Q: A tryptophan sits on a helix in the middle of the site on this target, an ESAT-6-like protein from Actinomycetes. What surrounds it?

The target sequence is MAHSFDELVEIQRAANQAHNRVEELRDSYGPPASSTWTGEQTETWETAWRAWRDLARDVQTAVTEHAQEQGQSRHEVEEALKKAVRHGYEA

The starting binder, a 90-residue minibinder, is MSEYYRLLNNPSEEDIDEFIKFLKKEFKKNGLKFSKKLEKKIRKVLKKYKNPHKAFLIVMVIMEAVGFDHTQDALSILDTIEEVFFGLED

Structure prediction before any mutation:
């Protein structure tokens, strides 16, 4: 069941919000190579990361189905999606 | 994939070198640059940590190095790292 390109943008934005959460936690806890994380901090980061991973997989699935339906390569759809989201993205 | 199992537990320099070579190959396949800074960080984590948290540290280092716009390009690599280091609970 293919999503429209506008729907891909929304799924990608959700994935980007999850990614922002992962980075916020890392920034709060300190760089991984130079910091000692508590078990609670590690578990919180892991949960956020897995949430991002699941959304990223949803994007990949939706992109694959959209590309197949439209006769485009996955790469073409991914690049268009990154540009569409990046112009509206707030880091 | 399963051949990287030794990385969980006191890996030799040769084990680490093979993993780095694998990562360089996978980064190239996915259009990602594999810097010397990234290599040094990964080697440090592999030598310093022996518990399940090793995978989280490697994942964090890779995501930081490739940058926000490219982390999804690395998804297959990150999945492999999770499989190698977390065990196959799923």
């Amino acid at each position: 069941m293919a999503h429209s390109f506008d729907e891909l943008v929304e799924i990608q934005r959700a994935a980007n919000q999850a990614h922002n959460r992962v980075e916020e936690l890392r920034d709060s806890y300190g760089p991984p190579a130079s910091s000692t994380w508590t078990g609670e901090q590690t578990e919180t980061w892991e949960t956020a990361w897995r949430a991002w991973r699941d959304l990223a997989r949803d994007v990949q699935t939706a992109v694959t189905e959209h590309a197949q339906e439209q006769g485009q390569s996955r790469h073409e759809v991914e690049e268009a999606l990154k540009k569409a989201v990046r112009h509206g993205y707030e880091a | 994939m399963s051949e990287y199992y030794r990385l969980l537990n006191n890996p030799s320099e040769e084990d680490i070198d093979e993993f780095i070579k694998f990562l360089k190959k996978e980064f190239k396949k996915n259009g990602l640059k594999f810097s010397k800074k990234l290599e040094k960080k990964i080697r440090k984590v592999l030598k310093k940590y022996k518990n399940p948290h090793k995978a989280f540290l490697i994942v964090m280092v890779i995501m930081e190095a490739v940058g926000f716009d490219h982390t999804q390009d690395a998804l297959s690599i990150l999945d492999t790292i999770e499989e190698v280091f977390f065990g196959l609970e799923d």

A: That is the target's Trp49, which forms an aromatic strip with Trp45 and Trp52. His19 and Arg26 lie on another target helix, and Pro32 and Trp37 in a loop. The binder covers this surface with its fourth and fifth helices. All the structures and binding effects here come from prediction, not from laboratory measurement.

Q: What do Thr71→Ile and Gln72→Leu do in the binder's fifth helix?

A: This mutant is expected to be a much weaker binder than the start, which remains the reference, the best design so far. Thr71 hydrogen-bonds to the target's His19, and Gln72 to its Gln12. Neither replacement side chain can do so, and the mutant has no reliable placement on the target.

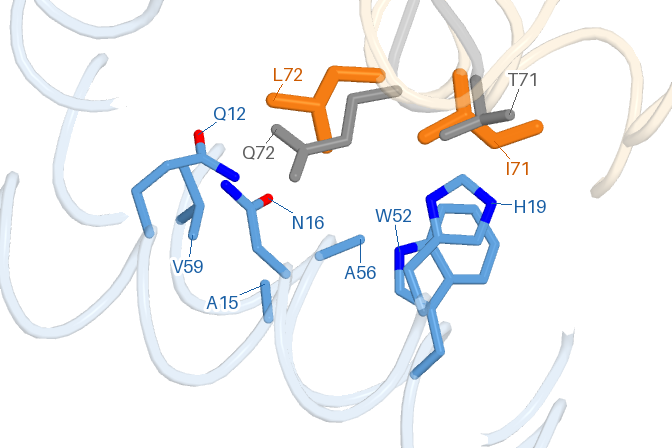
Thr71→Ile and Gln72→Leu, overlaid on the earlier pose near Gln12, His19 and Trp52, with old side chains gray, new ones orange and target residues blue. These views use one predicted model apiece and draw its polar contacts as dashes; the discussion ignores those that don't recur across predictions.

Q: And Glu64→Val in the fourth helix, with Phe68→Val in the following loop?

A: A far weaker binder is expected, so neither is kept. Glu64 forms a salt bridge with the target's Arg26, while Phe68 rests against its Asn16 and His19. Short valines offer neither the charge nor the reach, which may be why the pose becomes uncertain.

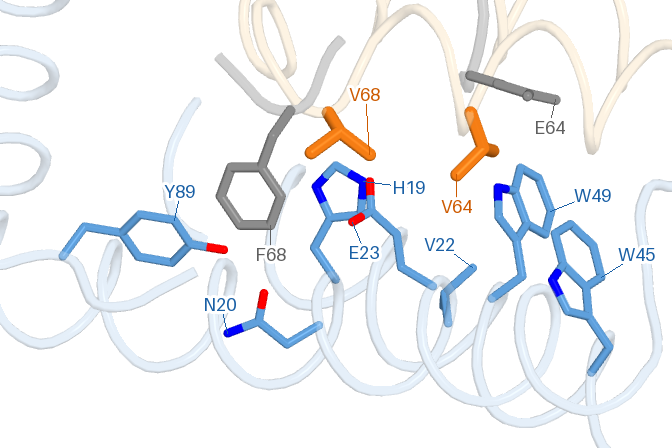
Glu64→Val and Phe68→Val, overlaid on the earlier pose near target His19, Glu23 and Trp45.

Q: How does Thr71→Ala fare alongside Leu78→Phe, both in the fifth helix?

A: The pair is expected to make a stronger binder and becomes the reference. Ala71 gives up threonine's contact with the target's His19 but still touches its Trp52. Phe78 reaches the target's Trp49 as well as Trp52, whereas leucine meets only Trp52. An aromatic ring plausibly suits this strip, though the two mutations share the credit.

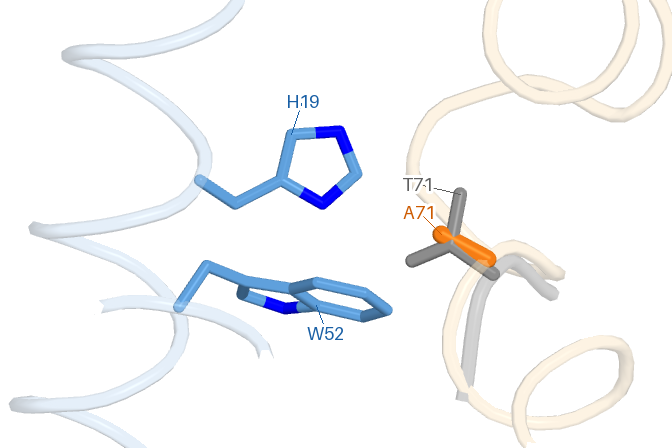
Thr71→Ala beside target His19 and Trp52.

Q: What about Met60→Ala in the fourth helix, with Phe68→Arg?

A: The expectation is a much stronger binder, and both carry forward. Ala60 retains methionine's contacts with the target's Pro32 and Trp45. Arg68, like phenylalanine, lies against the target's His19, but adds hydrogen bonds to its Asn20 and Asn16 backbone and a salt bridge to its Glu23. A long, positive side chain seems well matched to this polar patch, although its effect is not isolated.

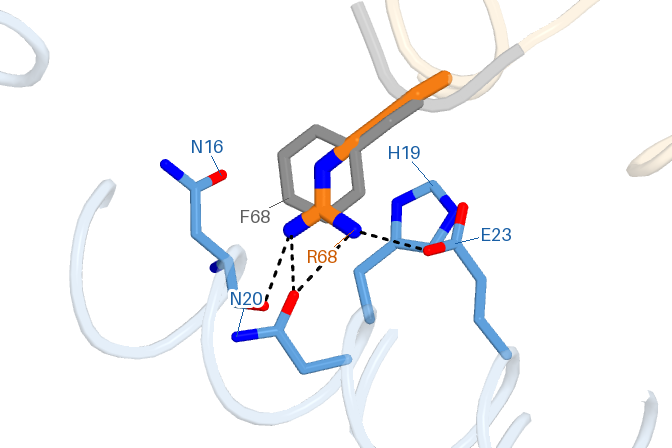
Phe68→Arg among target Asn16, His19, Asn20 and Glu23.

Q: What happens with Glu64→Leu alone?

A: It is expected to be a far weaker binder, and Glu64 stays. The salt bridge to the target's Arg26 disappears, and leucine finds no lasting partner. The binder shifts, its Lys48 and Tyr49 losing hydrogen bonds to the target's loop. A hydrophobic side chain probably fits poorly beside that charged arginine.

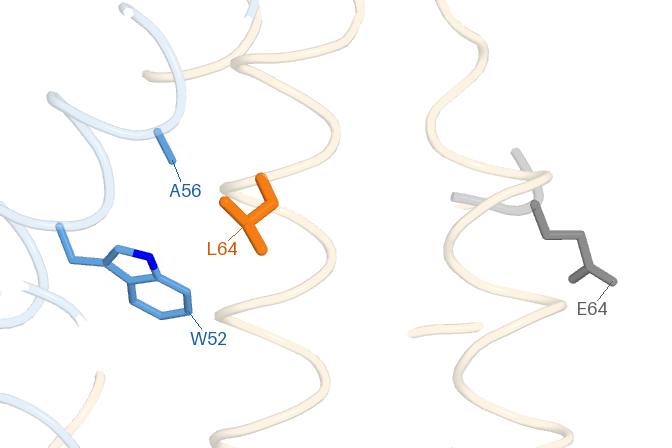
Glu64→Leu, with the old binder overlaid on the new pose, near target Trp52 and Ala56.

Q: And Leu57→His, in the fourth helix?

A: Expected binding is about the same, so the reference stands. Histidine preserves leucine's contact with the target's Trp37, and also touches its Pro32 and hydrogen-bonds to that residue's backbone. Meanwhile the binder's Lys44 and Lys48 lose their hold on the same loop, so gains and losses may cancel.

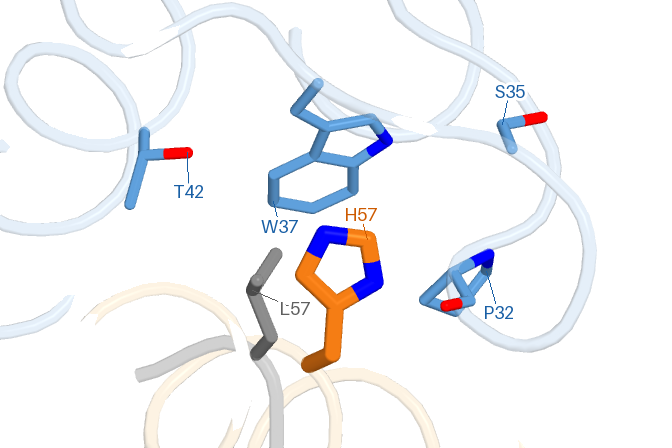
Leu57→His beside target Pro32, Ser35 and Trp37.

Q: What comes of pairing Gln72→Leu with Phe78→Val?

A: A much weaker binder is expected, and the pair is dropped. Leu72 touches the target's Trp52 but abandons the hydrogen bonds to its Gln12 and Gln60. Val78 meets only the target's Trp49, where phenylalanine also spans Trp52. Thinner cover of the aromatic strip could contribute, as could hydrogen bonds lost at the target's loop.

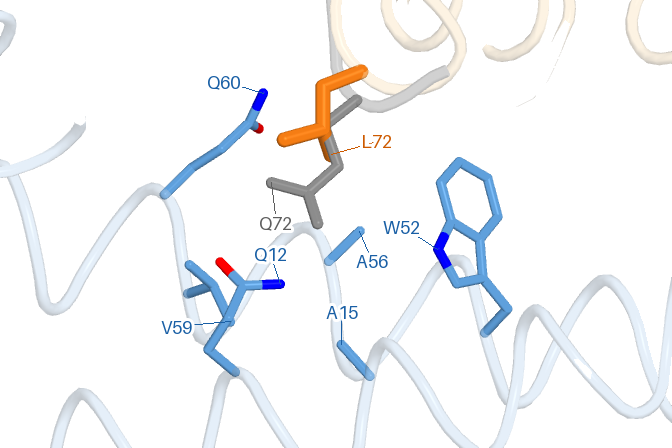
Gln72→Leu near target Gln12, Trp52, Ala56 and Gln60.

Q: Does Leu75→Ile, in the fifth helix, make a difference?

A: This mutant is expected to be a comparable binder, and leucine stays. Isoleucine still sits against the target's Trp52, Arg53 and Ala56, while falling short of its Arg57 and Gln60. Those outer contacts appear dispensable.

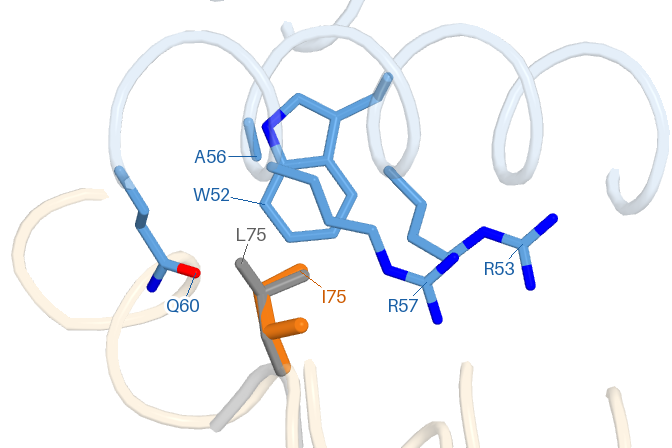
Leu75→Ile against target Trp52, Arg53 and Ala56.

Q: How about Lys48→Gln in the third helix, with Ala71→Trp?

A: Together they are expected to give a far weaker binder, leaving the reference unchanged. Lys48 holds the target's Ser35 backbone and Thr36, whereas glutamine only grazes its Ala33. Trp71 keeps contact with the target's Trp52 and adds a hydrogen bond to its His19, but the binder's Arg68 loses His19 and the Asn16 backbone. The large ring may crowd out the arginine.

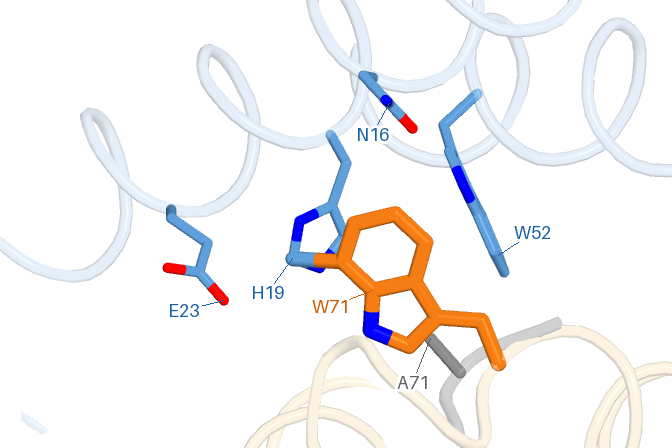
Ala71→Trp among target Asn16, His19, Glu23 and Trp52.

Q: What does Pro52→Arg do, early in the binder's fourth helix?

A: It is expected to be a stronger binder and takes over as the reference. Proline has no consistent partner, while arginine forms a salt bridge with the target's Glu46, despite the like charge of the target's Arg50 nearby. The binder's His53 also gains contact with the target's Gly39 and Glu43. These additions seem to outweigh the losses, which include the salt bridge from the binder's Glu64, so that bridge is apparently not essential.

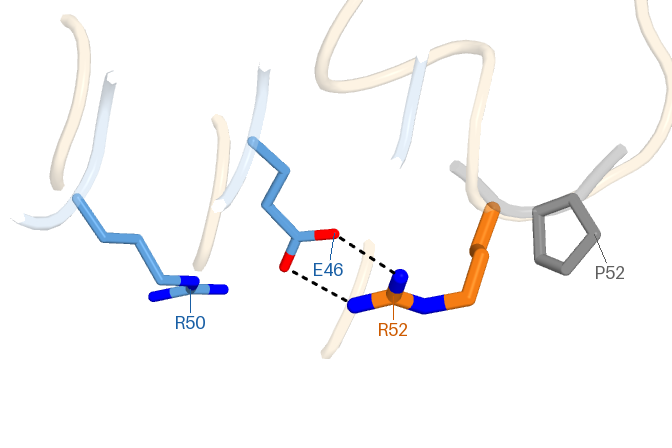
Pro52→Arg near target Glu46 and Arg50.

Q: And Lys41→Val in the third helix, with Arg68→Trp?

A: Expect a much weaker binder; neither carries forward. Val41 just brushes the target's Ala33, which lysine rests against. Trp68 covers the same patch as arginine, but without the hydrogen bonds or the salt bridge to the target's Glu23. Covering that polar surface is probably no substitute for pairing with it.

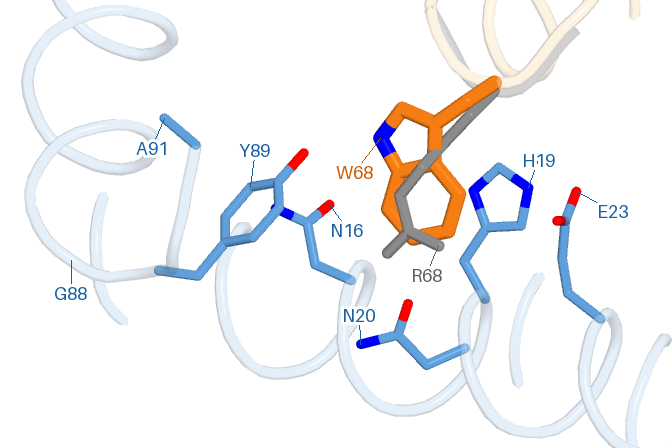
Arg68→Trp over target Asn16, His19, Asn20 and Glu23.

Q: What is the effect of Gln72→Glu?

A: The mutant is expected to be neither a stronger nor a weaker binder, and glutamine is retained. Glutamate leaves the target's Gln12 and Ala56 and settles against its Trp52. The hydrogen bond to Gln12 thus looks optional, and its loss alone is unlikely to explain the Leu72 mutants.

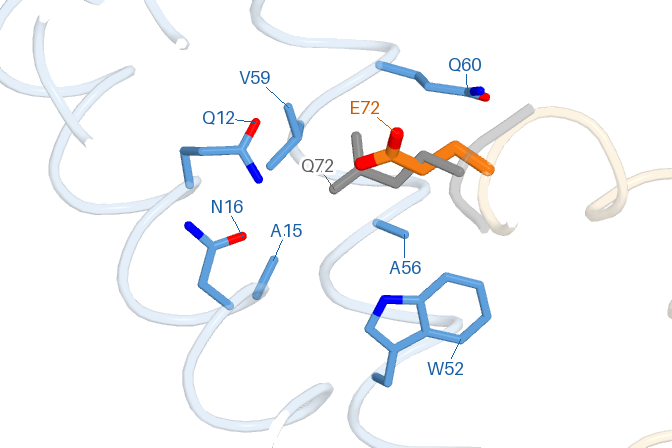
Gln72→Glu near target Gln12, Trp52 and Ala56.

Q: What if Ala71→Trp comes with Lys44→Met, in the third helix?

A: That combination is expected to be a far weaker binder and is set aside. Met44 touches the target's Ala33 just as lysine does. Trp71 extends beyond the target's Trp52 to its His19, Val22 and Glu23, but the binder's Met63 loses His19 and its Arg68 again loses the Asn16 backbone. Both Trp71 mutants disturb neighbours, suggesting limited room here.

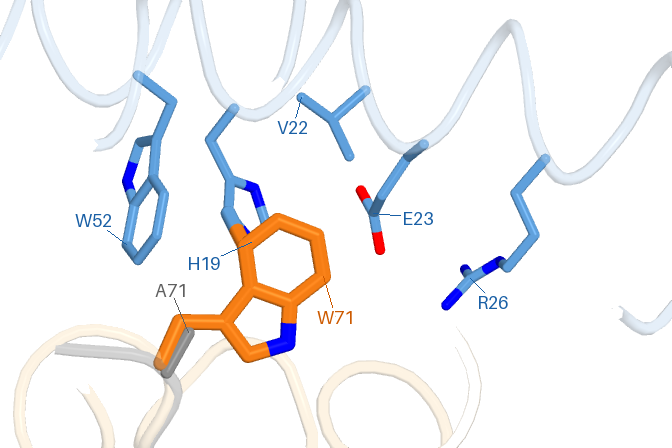
Ala71→Trp against target His19, Val22, Glu23 and Trp52.

Q: How do Tyr49→Phe, in a binder loop, and Glu82→Asp, in the fifth helix, turn out?

A: They are expected to yield a weaker binder, so the reference holds. Asp82 keeps glutamate's contact with the target's Trp49 and salt bridges to its Arg50 and Arg53. Either ring at binder position 49 only skims the target's loop. These contacts explain little, though elsewhere the binder's Lys48 loses the target's Thr36, and its Arg52 loses the bridge to the target's Glu46.

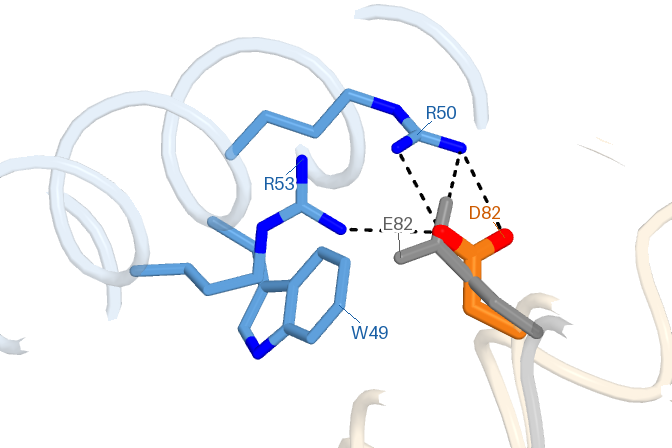
Glu82→Asp beside target Trp49, Arg50 and Arg53.

Q: What about Lys41→Arg with Phe56→Leu, in the fourth helix?

A: A weaker binder is the expected result, and both are discarded. Arg41 trades contact with the target's Ala33 for a hydrogen bond to its Pro32 backbone. Phe56 lies across the target's Trp45, Glu46, Trp49 and Arg50, but leucine reaches only Thr42 and Glu46. Leaving the tryptophans is the likelier cost.

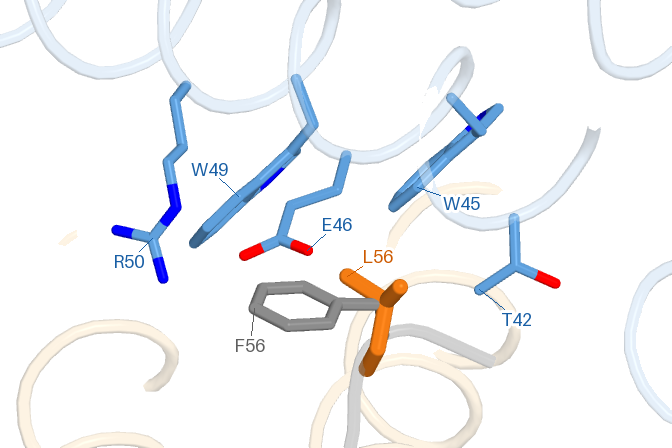
Phe56→Leu near target Thr42, Trp45, Glu46 and Trp49.

Q: And Ala60→Met with Arg68→Phe, restoring the starting residues?

A: This mutant is expected to be a weaker binder than the reference and is not adopted. Met60 keeps alanine's contacts and adds the target's Arg26. Phe68 lies on the target's Asn16, His19 and Glu23 without arginine's hydrogen bonds or salt bridge. That loss is a plausible cause, though the two positions again change together.

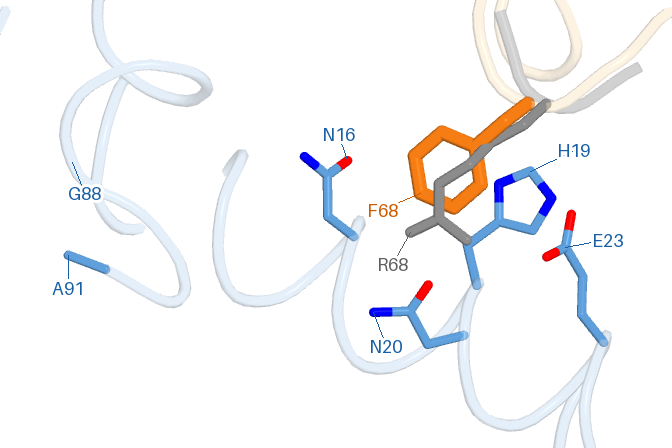
Arg68→Phe over target Asn16, His19, Asn20 and Glu23.

Q: Which design comes out best overall?

A: The one carrying Pro52→Arg, Met60→Ala, Phe68→Arg, Thr71→Ala and Leu78→Phe. It is expected to be a much stronger binder than the start, with a confidently predicted interface.

Its sequence is MSEYYRLLNNPSEEDIDEFIKFLKKEFKKNGLKFSKKLEKKIRKVLKKYKNRHKAFLIVAVIMEAVGRDHAQDALSIFDTIEEVFFGLED

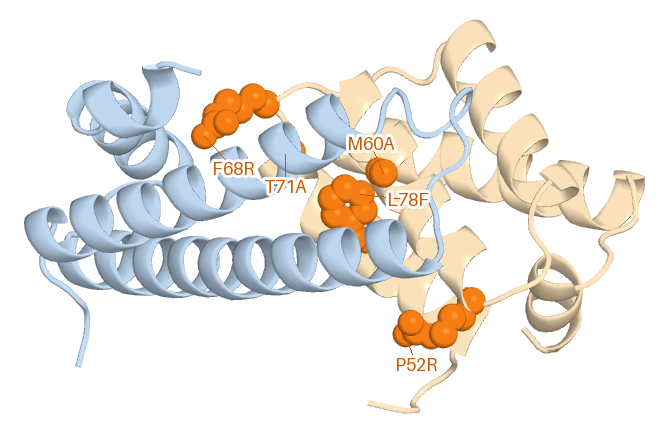
The final complex, with the target pale blue, the binder pale orange and side chains that differ from the start as orange spheres.

Q: So what does this target want from a binder?

A: The predictions favor a hydrophobic centre over the target's Trp45, Trp49 and Trp52, supplied by the binder's Phe56, Val59, Met63, Leu75 and Phe78, with aromatic rings at 56 and 78. Around it they favor complementary charges: the binder's Arg68 opposite the target's Glu23, Arg52 opposite Glu46, and acidic residues at 79 and 82 facing the target's arginines. Alanine suffices at binder positions 60 and 71, and Lys48 appears to help hold the target's loop.

Binder positions 57, 72 and 75 tolerate histidine, glutamate and isoleucine respectively. The predictions argue against hydrophobic replacements at 64 or 68, bulk at 71, and smaller side chains at 56 or 78. Of these warnings, only the one about Glu64 rests on a single mutation; the others are inferred from pairs.